The starting design is a helical minibinder of 85 residues that lies with its first two helices against ribonuclease VapC from Myxococcota.

Target: MIWFLDASAITKRYVEEPGSPAVRRLFSPRVRRAASALSLVEVPAAVFRRARGGDLAEEAAERIADRVPVDLESGEVVEPRSAVLALAAELVARRPLRGYDAVQLASALRLARETRFALTFVCADRNLCRIARTEGIRALRV

Starting design: HKFKEMNEEEKIAEVENLFDAIEFVIELAYNSDDPEDKAASIEDAEEFLDEAKSIDIKDEKIRKKFEKRAKKLGKIIKKLKKENQ

A model of the two together, with the target as the first chain:
Amino acid sequence: MIWFLDASAITKRYVEEPGSPAVRRLFSPRVRRAASALSLVEVPAAVFRRARGGDLAEEAAERIADRVPVDLESGEVVEPRSAVLALAAELVARRPLRGYDAVQLASALRLARETRFALTFVCADRNLCRIARTEGIRALRV
Amino acid sequence: HKFKEMNEEEKIAEVENLFDAIEFVIELAYNSDDPEDKAASIEDAEEFLDEAKSIDIKDEKIRKKFEKRAKKLGKIIKKLKKENQ
Repeated sequence: MIWFLDASAITKRYVEEPGSPAVRRLFSPRVRRAASALSLVEVPAAVFRRARGGDLAEEAAERIADRVPVDLESGEVVEPRSAVLALAAELVARRPLRGYDAVQLASALRLARETRFALTFVCADRNLCRIARTEGIRALRV
Repeated sequence: HKFKEMNEEEKIAEVENLFDAIEFVIELAYNSDDPEDKAASIEDAEEFLDEAKSIDIKDEKIRKKFEKRAKKLGKIIKKLKKENQ
């Protein structure tokens, strides 16, 4: 099984929220992880938003941002190339998705079609998880 | 050939991953304060358990170990369902 983590799920590794212990288990060495390369931007953006909101110090946010590429590189990183972007464009045409959510879901769907392993999509957003299930992949909400 | 066919080693790893998935959603269910989300997590756990049981493992020692773990996880899921009613 491959665990594809949306940026909203990855963020819980670094910022304590409901579901953070479960997400941290998915970063153990035996877990086969995947993420979109878009998460290299989205996760730091979420962390810095939390710092501006007073949830953590700016210096802590900077340390987390430095760690994110290292942590994601230990798994598979799916680049949003033309096939992913084409599928994301189709998804936004037929589903109420933000552009970033569509790229995340398209990355997971493309990876699921290209691997012999079953894929589980993990996200914090109820709407994205429901849409992922409708598109034919297993989705878990953290 | 079919893309989803697995050899014995891959089947063993997939069952282990499904058990880890069951433990993951059990944790989500315990920590949820929304009955609808908790019910969804319990349903996912049941589906993962059924999926794990459907994978045929030829190695008798490993199969018996997995059957024992599946029974243990099944009891936990049943307890969660009762507590959520």

All structures and outcomes here are computed by modelling, not measured. The binder's helix 1 sets L18, A21, F24, V25 and L28 against a nonpolar patch formed by target M1, W3, A22, L26, L140 and V142. Around it, acidic binder residues form salt bridges with target arginines. Each trial edits the baseline, the best design so far, and is compared with it.

Trial 1 makes two edits in helix 1: D20E, at a salt bridge to target R30, and V25Y, where the valine rests on target L140. The variant is predicted to bind worse and is set aside. The model cannot place it reliably, so its contacts are unknown. The longer acid may misalign the bridge, or the rigid ring may crowd the patch.

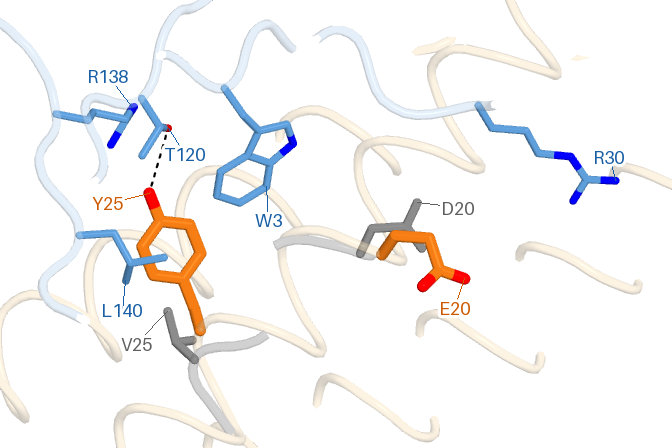
V25Y and D20E near target W3, R30, T120, R138 and L140, with old side chains gray, new ones orange and target residues blue. Only one of the repeated predictions is pictured each time, with dashes for its possible hydrogen bonds; some don't hold up in repeat predictions, and the text doesn't count them.

Trial 2 pairs E14R with D34N. In helix 1, E14 lies against target M1 and hydrogen-bonds to its backbone, while D34, in the following loop, bridges to target R126. Predicted affinity decreases, and the baseline stands. The pose is again uncertain, but reversing one negative charge and removing another plausibly suits an arginine-rich surface poorly.

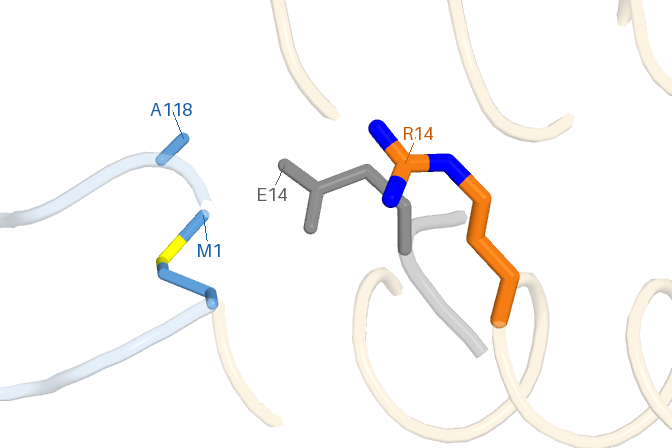
E14R beside target M1 and A118.

Trial 3 tests F24V alone. The phenylalanine sits in helix 1, touching target W3, A22, L26 and L140. The edit is predicted to strengthen binding and enters the baseline. V24 contacts target R25 and L26. Elsewhere, binder L28 reaches target A22 and L140, and binder E14 gains a salt bridge to target R32, although binder A21 leaves target M1 and binder D44 loses its bridge to target R133. The smaller side chain probably lets the helix settle differently, with L28 taking over surface that the ring had covered.

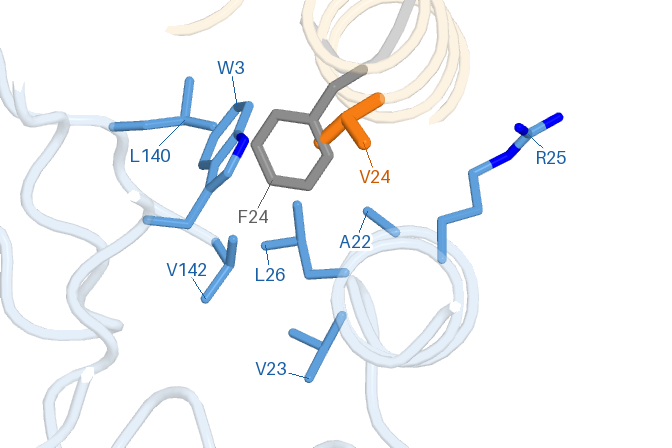
F24V among target W3, A22, R25, L26 and L140.

Trial 4 combines L28E with D34N. L28 now covers target A22, L140 and V142, and D34 pairs with target R126. This variant is predicted to bind far worse and is dropped. No dependable pose emerges. Burying a charge among nonpolar groups is usually costly, but the loss of the acid at 34 may also be responsible.

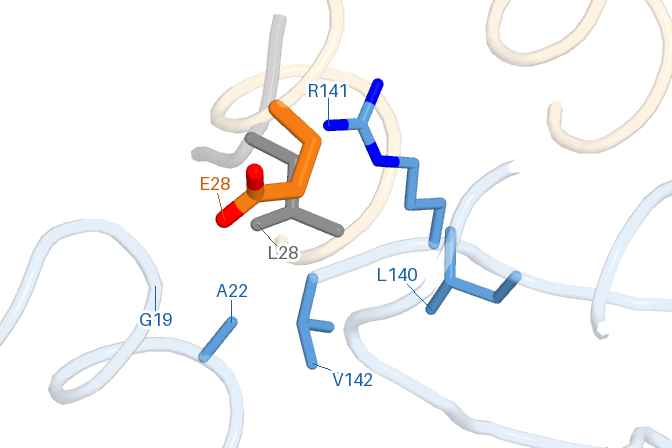
L28E near target A22, L140, R141 and V142.

Trial 5 makes H1N and N7T in the binder's opening loop. H1 only grazes target R113 and R116, and N7 has no lasting partner. Predicted binding is essentially unchanged, so the baseline stays. Neither new residue holds a contact with the target, which fits positions at the fringe of the site.

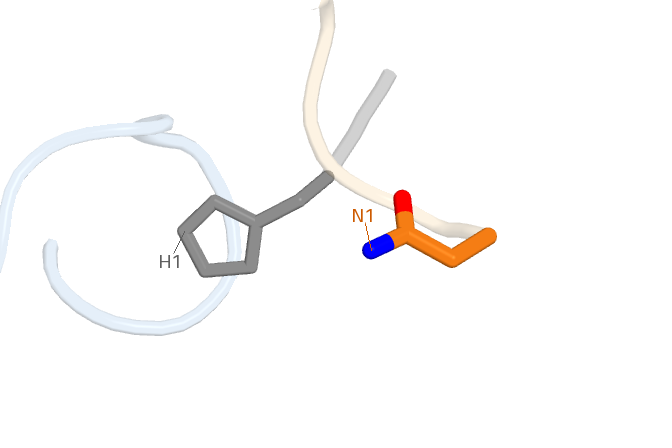
H1N, with the old binder laid onto the new pose and no target residue close enough to draw.

Trial 6 introduces D37M and R69K. D37, in helix 2, bridges to target R126 and R141, whereas R69, in helix 3, keeps no regular contact. The pair is expected to hurt binding and is not kept. M37 lies against target R141 and V142, and K69 remains unengaged. The likely cost is at 37, where nonpolar contact seems a poor substitute for charge pairing.

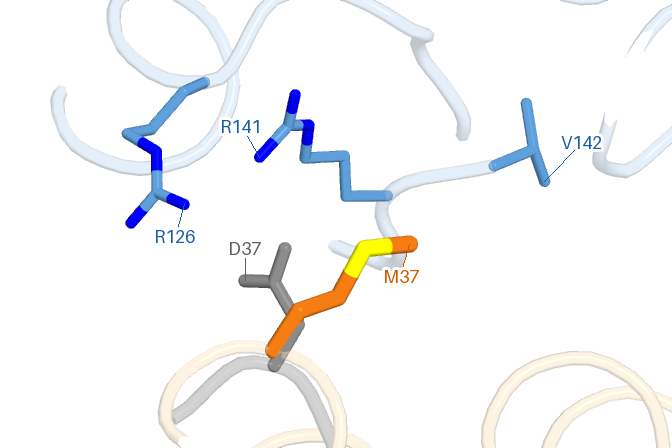
D37M with target R126, R141 and V142.

Trial 7 changes helix 1 with E14I and E27D. E14 holds the target's M1 backbone and R32, while E27 touches target P21 and bridges to R25. Predicted affinity decreases sharply, leaving the baseline in place. The model finds no trustworthy arrangement. Isoleucine can make neither of the glutamate's polar bonds, and the shorter aspartate may struggle to reach its arginine.

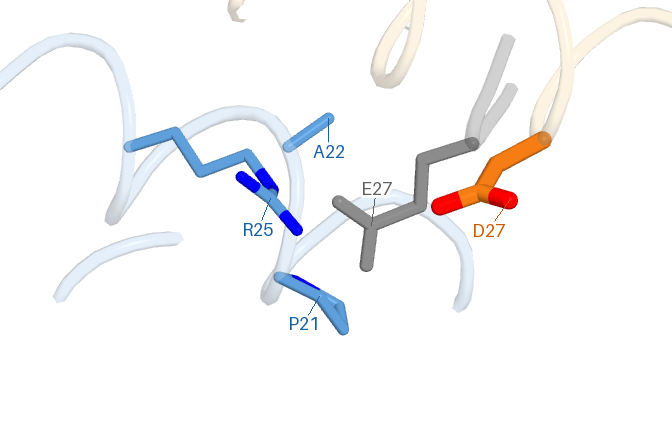
E27D beside target P21, A22 and R25.

Trial 8 joins H1F to V24D. H1 brushes target R113 and R116, and V24 sits against target R25 and L26. The variant is predicted to bind worse and is discarded. Its placement is uncertain. Aspartate is a plausible cause, since it forms helices poorly and brings charge to the nonpolar patch, though the new ring at position 1 cannot be ruled out.

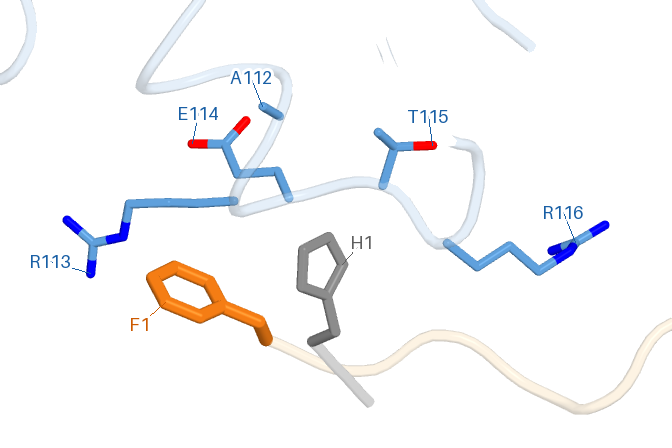
H1F near target R113, T115 and R116, with the variant laid onto the earlier design's pose.

Trial 9 makes the single edit E14Y, replacing the glutamate that bonds to the target's M1 backbone and R32. It is predicted to weaken binding greatly and is rejected. No reliable pose is available, but here the effect belongs to one position. Tyrosine is bulkier and uncharged, so it probably cannot reproduce the way a carboxylate serves both partners.

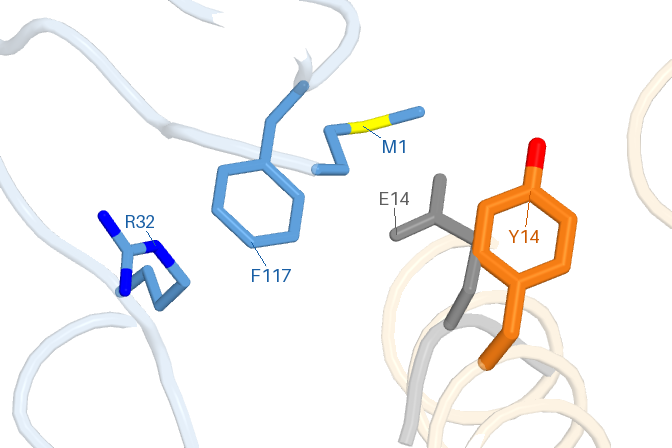
E14Y with target M1, R32 and F117.

Trial 10 tests F3Y and L28H. F3, in the opening loop, has no persistent contact, while L28 rests on target A22, L140 and V142. Predicted affinity increases, and both edits are carried forward. H28 keeps A22 and V142 and adds a hydrogen bond to the backbone of target R141, while Y3 skims target A118. Binder K2 and M6 now meet target R116 and F117, respectively, and binder D34 gains a bridge to R141. A neutral hydrogen-bonding group may suit this strand edge, although the better-seated loop could also explain the gain.

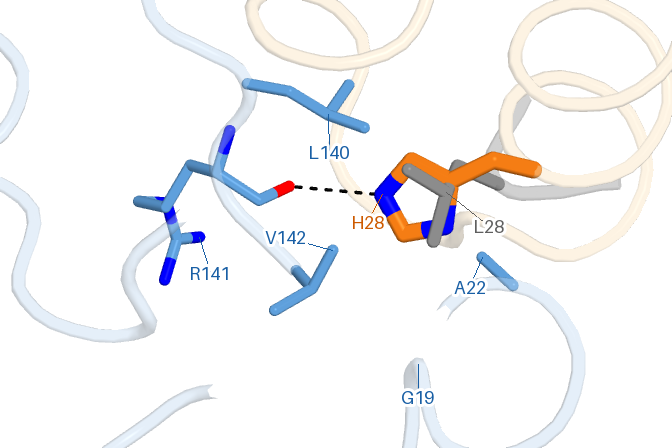
L28H near target A22, L140, R141 and V142.

Trial 11 makes H28Q and F48Y. H28 touches target A22 and V142 and bonds to the R141 backbone, and F48, in helix 2, lies on target M1 and R138. The variant is predicted to bind better and becomes the baseline. Q28 preserves the backbone bond while resting on A22 and L140. Y48 retains the ring's contacts and adds a hydrogen bond to target T120. Binder A21 regains target M1, binder V24 trades target R25 for W3, and binder D37 bridges to target R133. Both new side chains combine packing with a polar bond, so either may contribute.

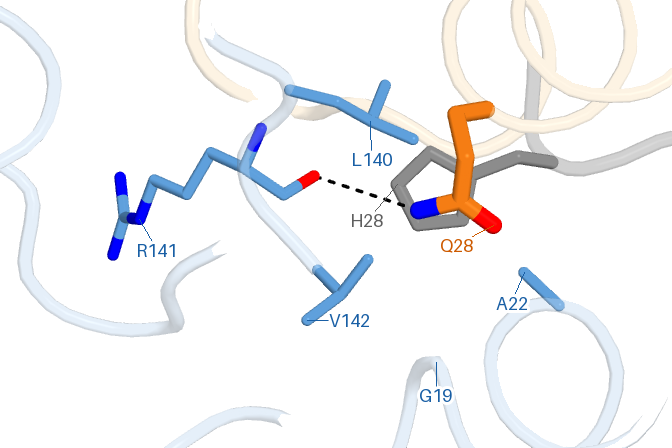
H28Q among target A22, L140, R141 and V142.

Trial 12 pairs N17W with E36Q. N17, in helix 1, lightly touches target M1, R30 and R32, and E36, in helix 2, bridges to target R130. The edits are expected to hurt binding severely and are dropped. The model cannot settle on a pose. Tryptophan may be too large for the space, and glutamine gives up the charge that paired with R130.

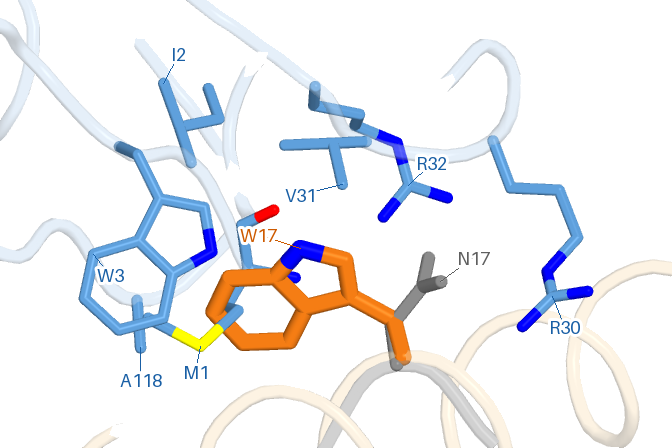
N17W near target M1, W3, R30 and R32, with the variant laid onto the earlier design's pose.

Trial 13 introduces E5D and V25M. E5, in the opening loop, makes only glancing contact with target R116, and V25 rests on target L140. Together they are predicted to strengthen binding, and both join the baseline. D5 stays marginal, whereas M25 reaches target W3 and T120. Binder Y48 adds target A118, and the bridge to target R138 passes from binder E51 to D44. Methionine is the likelier contributor, as its flexible chain may fit a space that the tyrosine tried earlier could not.

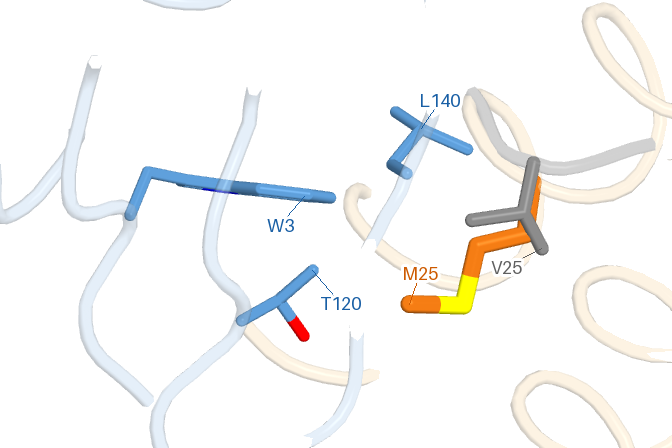
V25M with target W3, T120 and L140.

Trial 14 combines E14V with A40W. E14 now touches target F117 as well as bonding to M1 and R32, and A40, in helix 2, sits against target R133. Predicted affinity falls steeply, so neither edit is kept. V14 has no stable contact, and W40 still meets only R133. Binder K2, L18 and M25 lose target R116, M1 and T120, respectively. Removing the glutamate probably loosens this end of the interface, though the bulky tryptophan could also shift the binder.

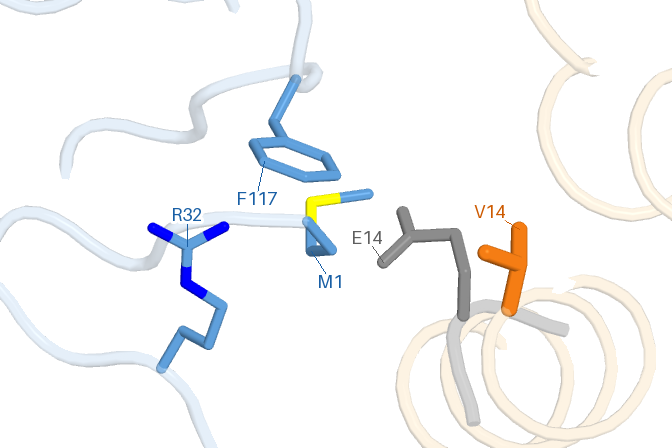
E14V beside target M1, R32 and F117.

Trial 15 tests K2L with E14V. K2, in the opening loop, lies along target R116, and E14 engages target M1, R32 and F117. The variant is predicted to bind much worse and is set aside. Its pose is unresolved and the leucine's role unknown, but the result agrees with every other replacement of E14.

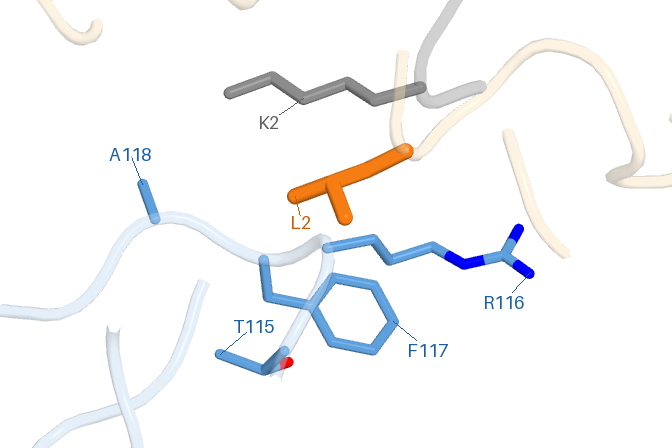
K2L near target R116 and F117, with the variant laid onto the earlier design's pose.

Trial 16 makes D44N and Y48F in helix 2. D44 bridges to target R138, while Y48 touches target M1, A118 and R138 and hydrogen-bonds to T120. These edits are predicted to weaken binding, and the baseline holds. N44 still touches R138 but without a salt bridge, and F48 keeps only M1 and R138. Binder L18 and V24 lose target M1 and L26, respectively, while binder M25 gains target L140. Because the shapes change so little, the missing charge, the missing hydroxyl or both are the likely cause.

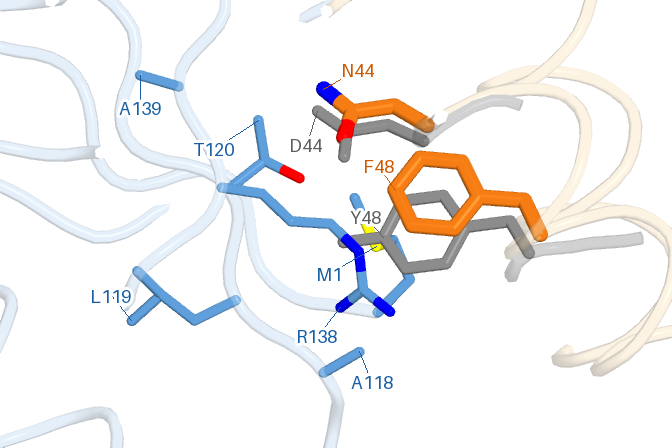
Y48F and D44N with target M1, A118, T120 and R138.

Trial 17 applies D34N and D37N. D34 bridges to target R126 and R141, and D37 to target R133 and R141. A large decrease in affinity is predicted, and the edits are not adopted. N34 loses its hold on the target, and N37 only skims R141. Binder A21, V24 and M25 lose some packing, and binder R69 comes near the like-charged target R30. New contacts from binder E10 to target R116 and binder M25 to target L140 do not compensate. Since asparagine nearly matches aspartate in size, charge appears to be what holds this region.

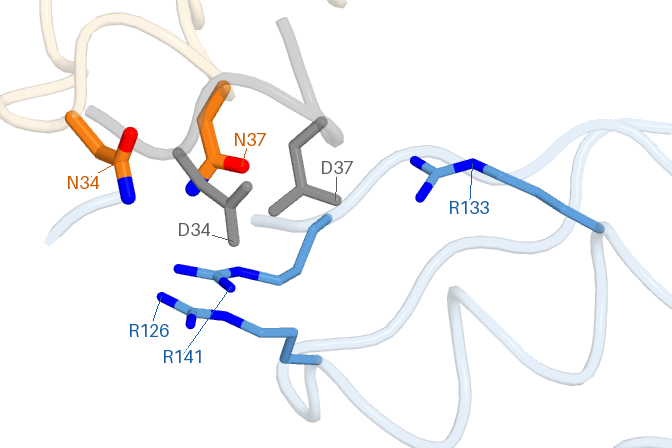
D37N and D34N with target R126, R133 and R141.

The best design overall comes from trial 13 and differs from the start by F3Y, E5D, F24V, V25M, L28Q and F48Y. It is predicted to bind far better than the starting design, and its interface is modelled with confidence.

Final design: HKYKDMNEEEKIAEVENLFDAIEVMIEQAYNSDDPEDKAASIEDAEEYLDEAKSIDIKDEKIRKKFEKRAKKLGKIIKKLKKENQ

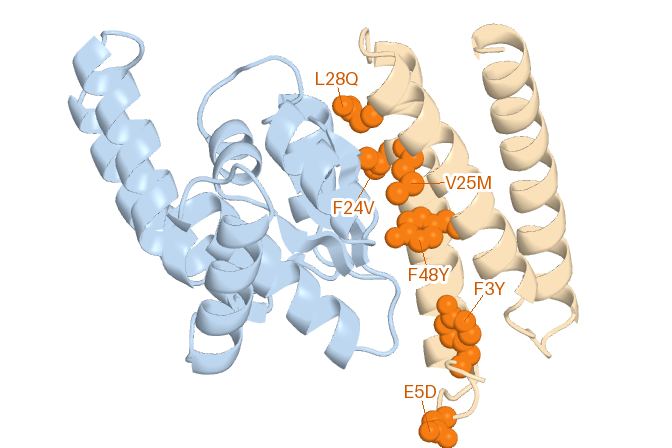
The whole final complex, with the target pale blue, the binder pale orange and side chains that differ from the start as orange spheres.

Against this target, the predictions favor a fitted nonpolar center surrounded by acids. On the binder, L18, A21, a small nonpolar residue at 24 and a flexible methionine at 25 cover target M1, W3, L26 and T120. At the margins, they favor neutral side chains that both pack and hydrogen-bond: glutamine at 28 for the target's R141 backbone and tyrosine at 48 for target T120.

Among the binder's acids, the strongest support is for E14, which engages target M1 and R32, and for the pair D34 and D37, which faces target R126, R133 and R141. Binder D20, E23, E27, E36, D44 and E47 extend the pairing to target R25, R30, R130 and R138, though none is tested alone. The predictions argue against replacing E14 or neutralizing the aspartate pair. More tentatively, because these edits come with others, they disfavor acids at binder positions 24 and 28 and large rings at 17, 25 and 40.